Mutating an antibody Fv against a KTSC domain-containing protein

The target is a KTSC domain-containing protein from Methanoculleus: MQSRVVASGAITSAEYDQHSGSLDILFGNGETFRYYGVPPDVYRGLMASTSPMAYFEVAIEGRYSFTRTTR

The starting antibody Fv, numbered sequentially along each of its heavy and light chains: VH: QVQLVETGGGLVQPGGSLRLSCEASEIDFSSYFWTWVRQAPGKGLEWVSLITRRGYTFLSDSLKGRFTVSRDNSKNTMNLEMNSLRAGDTAVYYCARYGAGTSGDMDVWGQGTTVTVSS VL: AIQLTQSPSSLSASVGDRVTITCQATHDVDSFYNWYQQKPGKAPKLLIYDISNLHTGVPSRFSGSGFGTTFTFTISSLQPEDIATYFCHQFVYDEDIFGPGTKVEIK

Every structure and every effect on binding described here is a computational prediction, not a measurement.

Round 1. With light D30I, predicted affinity is higher. The original aspartate, in CDR-L1, only grazes P39 and V42 of the target, whereas isoleucine packs against P39. Proline offers a nonpolar ring and no charged partner for a carboxylate, so a hydrocarbon side chain is probably the better neighbor. The mutation is kept.

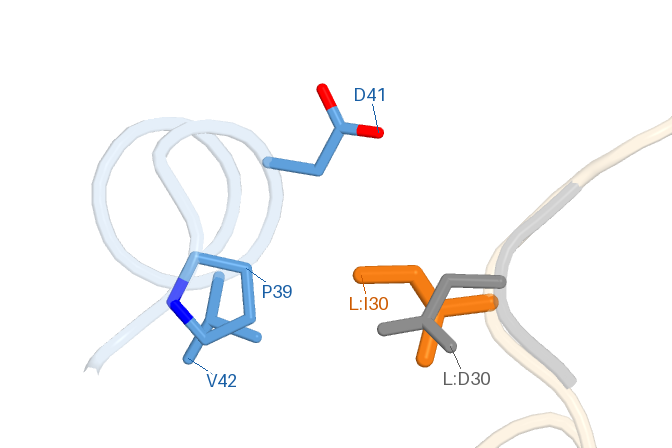
Light D30I beside target P39, D41 and V42, with the old side chain gray, the new one orange and target residues blue, as in every close-up. Only one of the repeated predictions is pictured each time, with dashes for its possible hydrogen bonds; a bond that most other predictions lack is treated as absent in the text.

Round 2. Heavy F58L, in CDR-H2, is predicted to bind better than the best design so far. Phenylalanine rests on A54 and V58 in a target helix, and leucine keeps only A54, but its neighbors make new contacts. Heavy L50 reaches V58, heavy T52 packs on A54, and heavy T57 forms a backbone hydrogen bond with target S51. In exchange, heavy R53 loses a backbone hydrogen bond with target E57, and heavy R54 leaves target M53. The smaller side chain may let the loop settle more snugly on the helix. Leucine is carried forward.

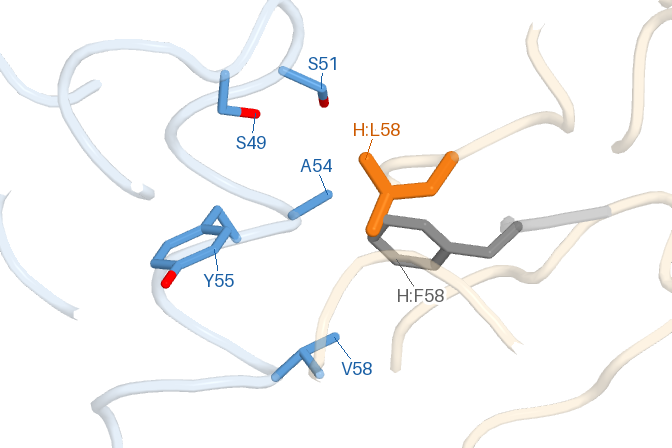
Heavy F58L with target S49, S51, A54, Y55 and V58.

Round 3. Light Y93V makes predicted binding much weaker. This CDR-L3 tyrosine lies across target V58, A59 and R63. Valine keeps A59 and picks up target Y55 but gives up the other two, and a hydrogen bond from heavy K64 to target T50 also disappears. A short, branched side chain seems unable to span the same surface in this pose. Tyrosine stays.

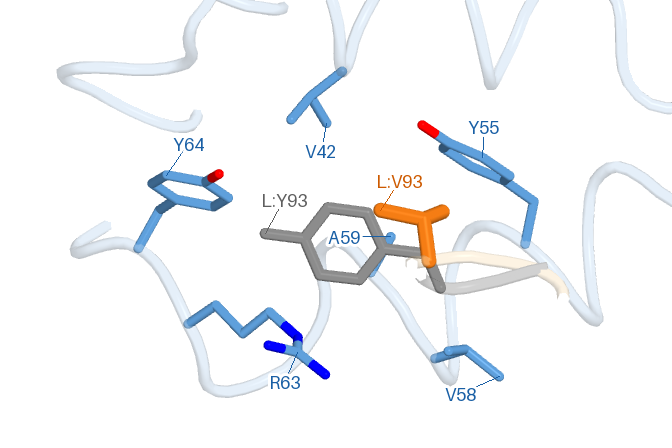
Light Y93V with target V42, Y55, V58, A59, R63 and Y64.

Round 4. A larger ring at the same position, light Y93W, is disfavored by the calculation. Tryptophan covers target V58, A59 and R63 just as tyrosine does, so the contacts do not explain the loss. The penalty is smaller than valine's, which suggests that an aromatic ring helps here and that its exact shape matters too. The mutation is dropped.

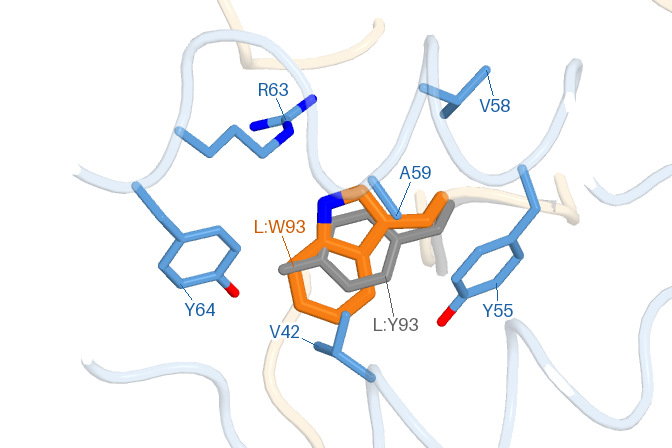
Light Y93W with target V42, Y55, V58, A59, R63 and Y64.

Round 5. Predicted affinity is far lower with heavy T52K. The CDR-H2 threonine packs against target A54 and E57 and hydrogen-bonds to E57. A lysine near a glutamate sounds attractive, but the calculation finds no reliable placement for this variant, so its contacts cannot be read. The long side chain may simply lack room where the compact threonine fits. Threonine is retained.

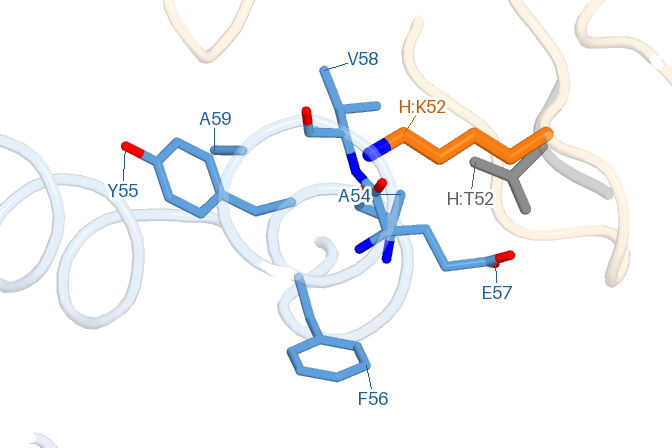
Heavy T52K laid onto the earlier design's pose, with target A54, Y55, F56, E57, V58 and A59.

Round 6. Heavy L58I leaves predicted binding essentially unchanged. Both isomers pack against target A54, and they differ only in where the side chain branches. Together with round 2, this suggests that the position suits a medium aliphatic residue and cares little about its branching. Leucine remains.

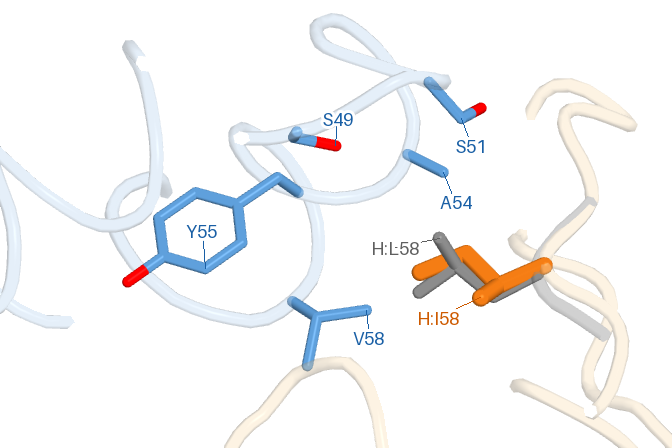
Heavy L58I with target S49, S51, A54, Y55 and V58.

Round 7. The variant carrying heavy L50F is predicted to bind worse. Leucine at this CDR-H2 position packs on target V58, while phenylalanine, though larger, hardly reaches it. Heavy L58 gains a contact with target S51 and heavy T102 a hydrogen bond to target R63, evidently without making up the difference. The rigid ring probably cannot adopt the angle that brings leucine onto the helix, and it is not kept.

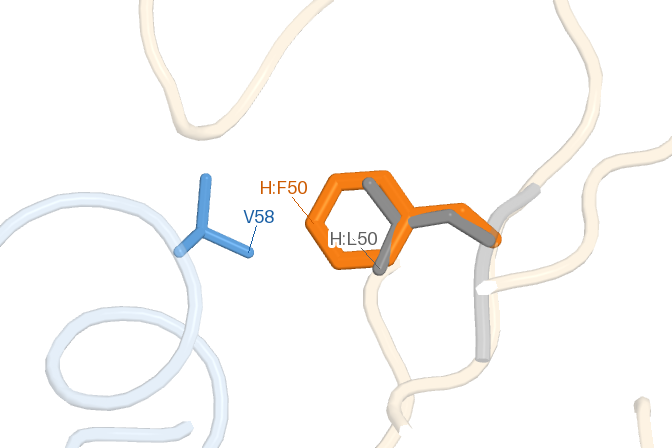
Heavy L50F with target V58.

Round 8. Heavy T102G and light Y93V together are strongly disfavored by the calculation. In CDR-H3, glycine preserves the backbone hydrogen bond with target R63 but loses the threonine's packing against it. The light-chain valine touches target Y55, V58 and A59 and also lets go of R63. Because light Y93V alone carries a large penalty in round 3, the glycine's share cannot be judged. Neither mutation is adopted.

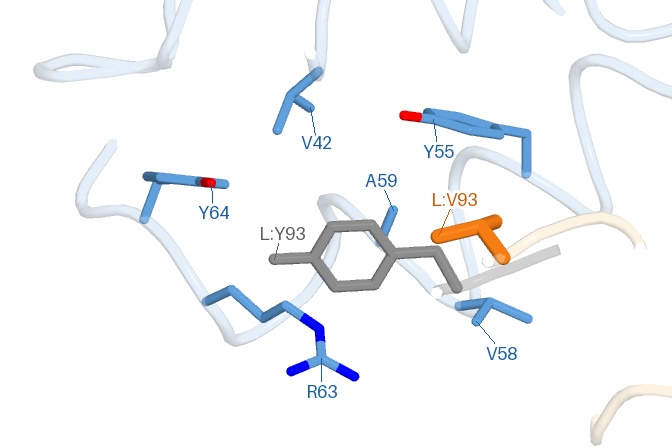
Light Y93V, one of this round's two mutations, with target V42, Y55, V58, A59, R63 and Y64.

Round 9. For light I30Y, predicted binding is much weaker. Tyrosine still packs on target P39, but the antibody shifts on the target. Heavy T52 loses its packing on A54, and the hydrogen bonds of heavy T57 with S51 and heavy K64 with T50 are gone. A bulky ring in the light chain appears to pull the heavy chain out of register, a reminder to look well beyond the mutated residue. Isoleucine stays.

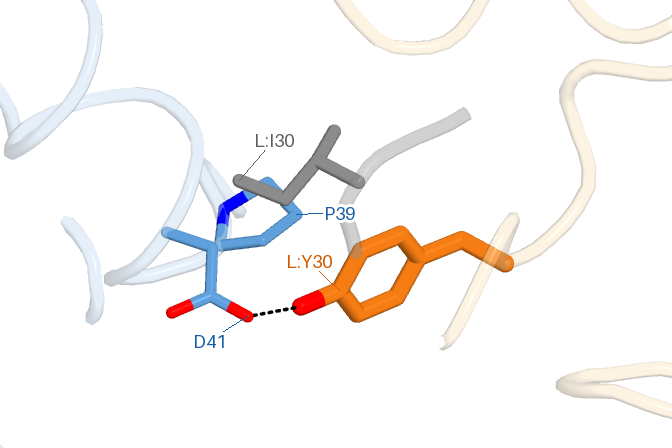
Light I30Y with target P39 and D41, the old binder laid onto the new pose.

Round 10. Heavy Y56E is predicted to bind far worse. Like the tyrosine it replaces in CDR-H2, glutamate packs against target M53 and A54, but it also brings a negative charge close to target E57. Repulsion between the carboxylates and the loss of a broad ring over nonpolar residues are the likely costs. Heavy R54 regains its contact with M53, which does not rescue the variant, and tyrosine is kept.

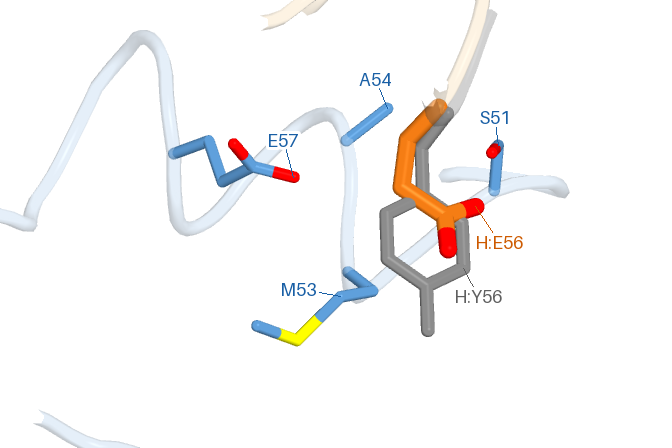
Heavy Y56E with target S51, M53, A54 and E57.

Round 11. Light I30D, which restores the starting residue, gives much lower predicted affinity. The packing on target P39 vanishes, and aspartate finds no lasting contact of its own. In CDR-L3, light Y93 also loses target V58 and light D94 loses target Y55. With rounds 1 and 9, this suggests that the position needs a nonpolar side chain of moderate size, so isoleucine remains.

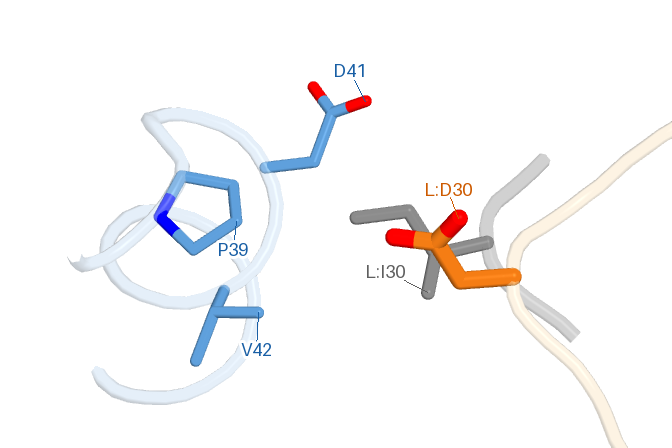
Light I30D with target P39, D41 and V42.

Round 12. The calculation disfavors heavy T102D. Aspartate keeps the packing and the backbone hydrogen bond that threonine makes with target R63, but no salt bridge forms despite the opposite charges. Elsewhere, heavy L50 loses target V58, while heavy R53 regains its backbone hydrogen bond with E57 and heavy L58 touches S51. A carboxylate is costly to remove from water, and this one may get too little in return. Threonine stays.

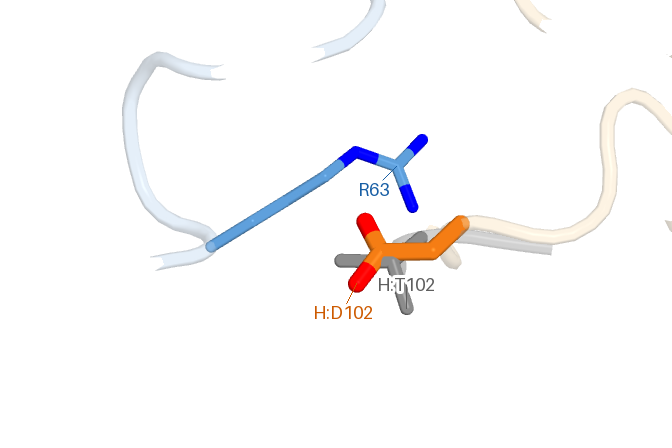
Heavy T102D with target R63.

Round 13. With heavy F33H and light S31T together, predicted binding is stronger. In CDR-H1, phenylalanine packs on target E57 and V58, whereas histidine keeps E57 and uses its polar ring to hydrogen-bond to that residue's backbone. In CDR-L1, serine has no persistent contact, and threonine makes a backbone hydrogen bond with target R63. The pose shifts as well. Heavy R53 recovers its backbone hydrogen bond with E57, heavy R54 returns to M53, and heavy Y98 packs on V58, while light Y93 leaves V58, A59 and R63. The added hydrogen bonds plausibly help, though neither mutation can be credited alone. Both are carried forward.

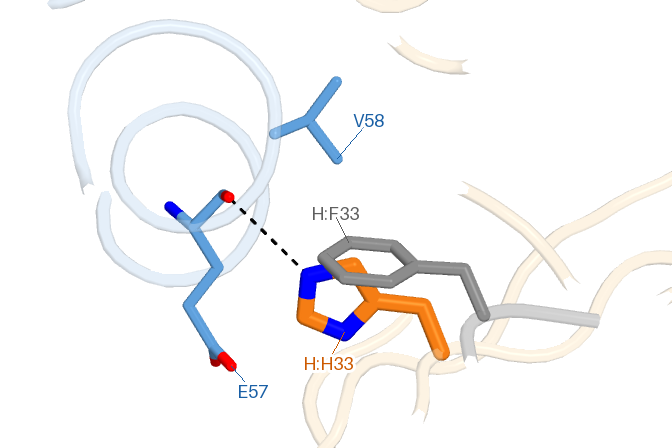
Heavy F33H, one of this round's two mutations, with target E57 and V58.

Round 14. Predicted affinity is lower when heavy T102G is combined with light Y33V. In the new pose, heavy T102 packs on target G62 and forms a backbone hydrogen bond with R63, while glycine only brushes V58, A59 and R63. Light position 33, in CDR-L1, has no lasting target contact with either side chain. Heavy Y98 and light F32 lose V58, and light T31 loses its bond with R63, although heavy L58 gains S51. Either mutation might loosen the loops around this patch, and their effects cannot be separated. Both are dropped.

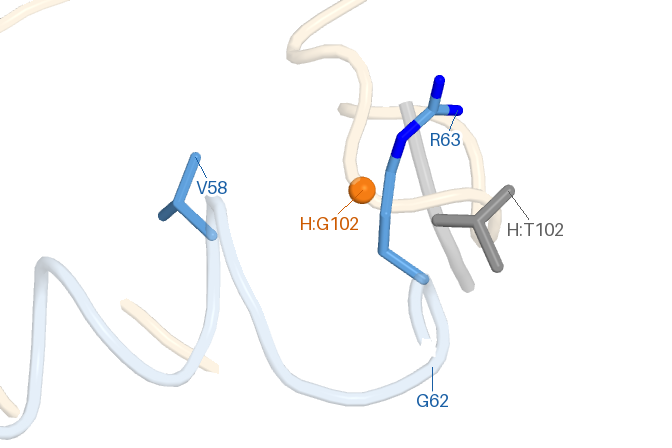
Heavy T102G, one of this round's two mutations, with target V58, G62 and R63.

Round 15. Heavy R54E is heavily disfavored by the calculation. This CDR-H2 arginine forms salt bridges with target E57 and E61, hydrogen-bonds to the backbone of A7, packs on M53 and E57, and makes a backbone hydrogen bond with E57. With glutamate, no dependable pose emerges. Reversing the charge presumably turns attraction to both target glutamates into repulsion. Arginine is retained.

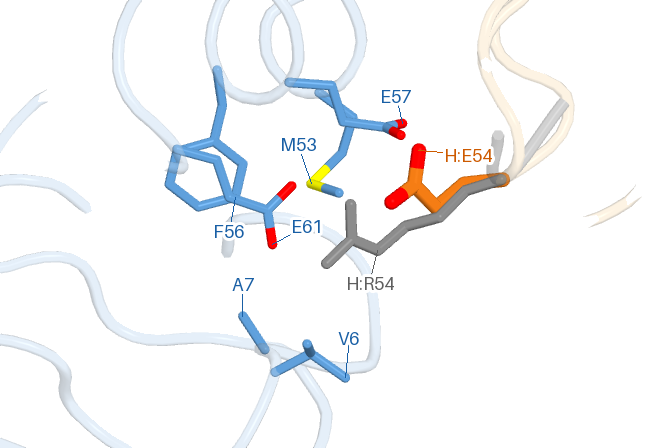
Heavy R54E laid onto the earlier design's pose, with target V6, A7, M53, F56, E57 and E61.

Round 16. Light Y93V, tried on the current best design, makes no real difference to predicted affinity. Since the shift in round 13, the tyrosine packs only on target G45, and valine touches G45, A48 and S49. Compare round 3, where the same mutation removes a ring spanning V58, A59 and R63. A residue's value seems to depend on the pose, so an earlier result may not hold once the antibody moves. Tyrosine is left in place.

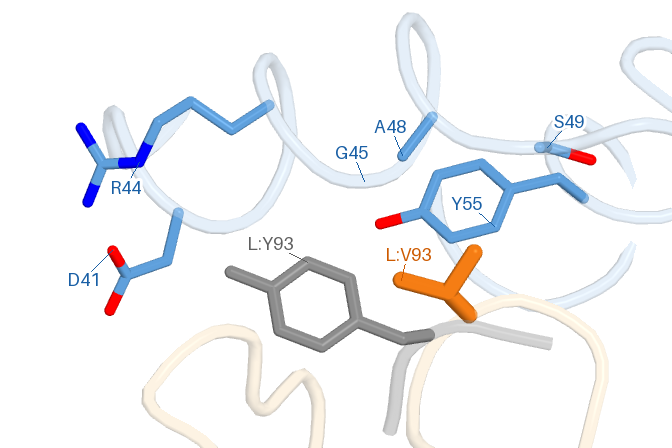
Light Y93V with target D41, R44, G45, A48, S49 and Y55.

Round 17. Heavy H33F with light D94E is predicted to bind much worse. Phenylalanine regains target V58 but cannot make histidine's hydrogen bond to the E57 backbone. In CDR-L3, aspartate hydrogen-bonds to target S49 and to both the side chain and backbone of T50. The longer glutamate keeps S49 and touches Y55 but loses T50. Light Y93 returns to V58, A59 and R63, while heavy R53 loses its backbone hydrogen bond with E57, heavy Y98 loses V58 and heavy T102 loses G62. This looks like a partial return to the earlier arrangement, though the penalty cannot be assigned to one mutation. Neither is kept.

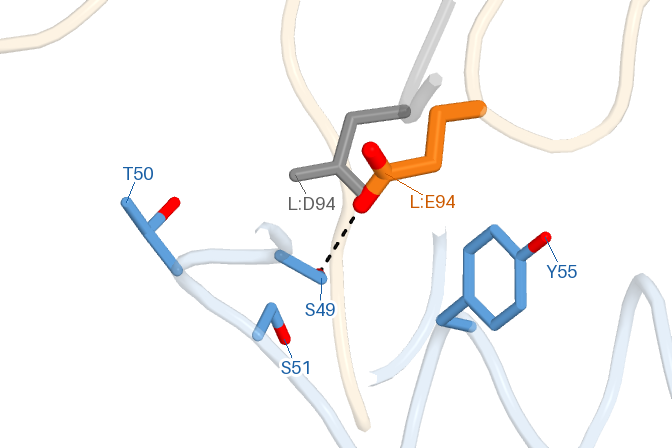
Light D94E, one of this round's two mutations, with target S49, T50, S51 and Y55.

The best design overall is the one from round 13, carrying heavy F33H and F58L with light D30I and S31T. It is predicted to bind far better than the starting design, and its interface is modelled with confidence.

Its sequence is: VH: QVQLVETGGGLVQPGGSLRLSCEASEIDFSSYHWTWVRQAPGKGLEWVSLITRRGYTLLSDSLKGRFTVSRDNSKNTMNLEMNSLRAGDTAVYYCARYGAGTSGDMDVWGQGTTVTVSS VL: AIQLTQSPSSLSASVGDRVTITCQATHDVITFYNWYQQKPGKAPKLLIYDISNLHTGVPSRFSGSGFGTTFTFTISSLQPEDIATYFCHQFVYDEDIFGPGTKVEIK

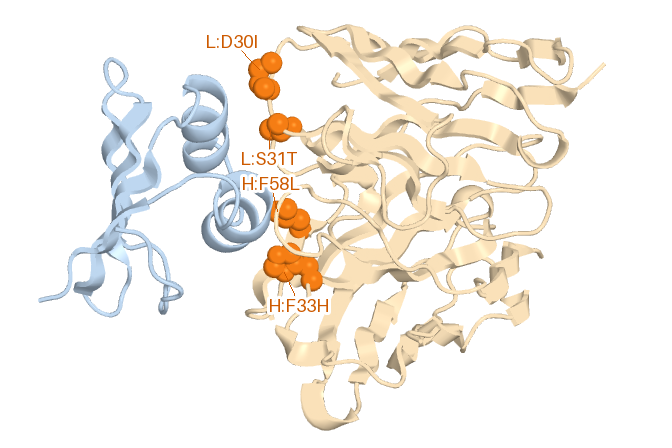
The whole final complex, with the target pale blue, the binder pale orange and the side chains that differ from the start as orange spheres.

The predictions favor a binder that surrounds target E57 and E61 with positive charge and hydrogen bonds. Heavy R54 pairs with both glutamates, heavy R53 pairs with E61, and heavy T52 and H33 hydrogen-bond to E57. The neighboring helix surface of M53, A54 and V58 suits closely fitted nonpolar side chains: tyrosine at heavy 56, leucine at heavy 50, and leucine or isoleucine at heavy 58. Heavy Y98 and light F32 and F91 also cover V58 in the final model, though none is tested directly.

Around this core, the favored design meets target R63 with threonines at heavy 102 and light 31 and a salt bridge from light D50, and it meets S49 and T50 with the short light D94. Light T31, light D94 and heavy H33 are only ever changed in pairs, and light D50 is untested, so their individual worth is uncertain. Light 30 does best as isoleucine, although its contact with P39 is not evident in the final model. Light 93 favors tyrosine while it lies over V58, A59 and R63, and accepts valine once it moves away.

The calculations argue against acidic residues at heavy 54, 56 and 102 or light 30, a long lysine at heavy 52, and bulky rings at heavy 50, heavy 58 or light 30. On this target, they tend to reward a close fit over added size or a nearby opposite charge.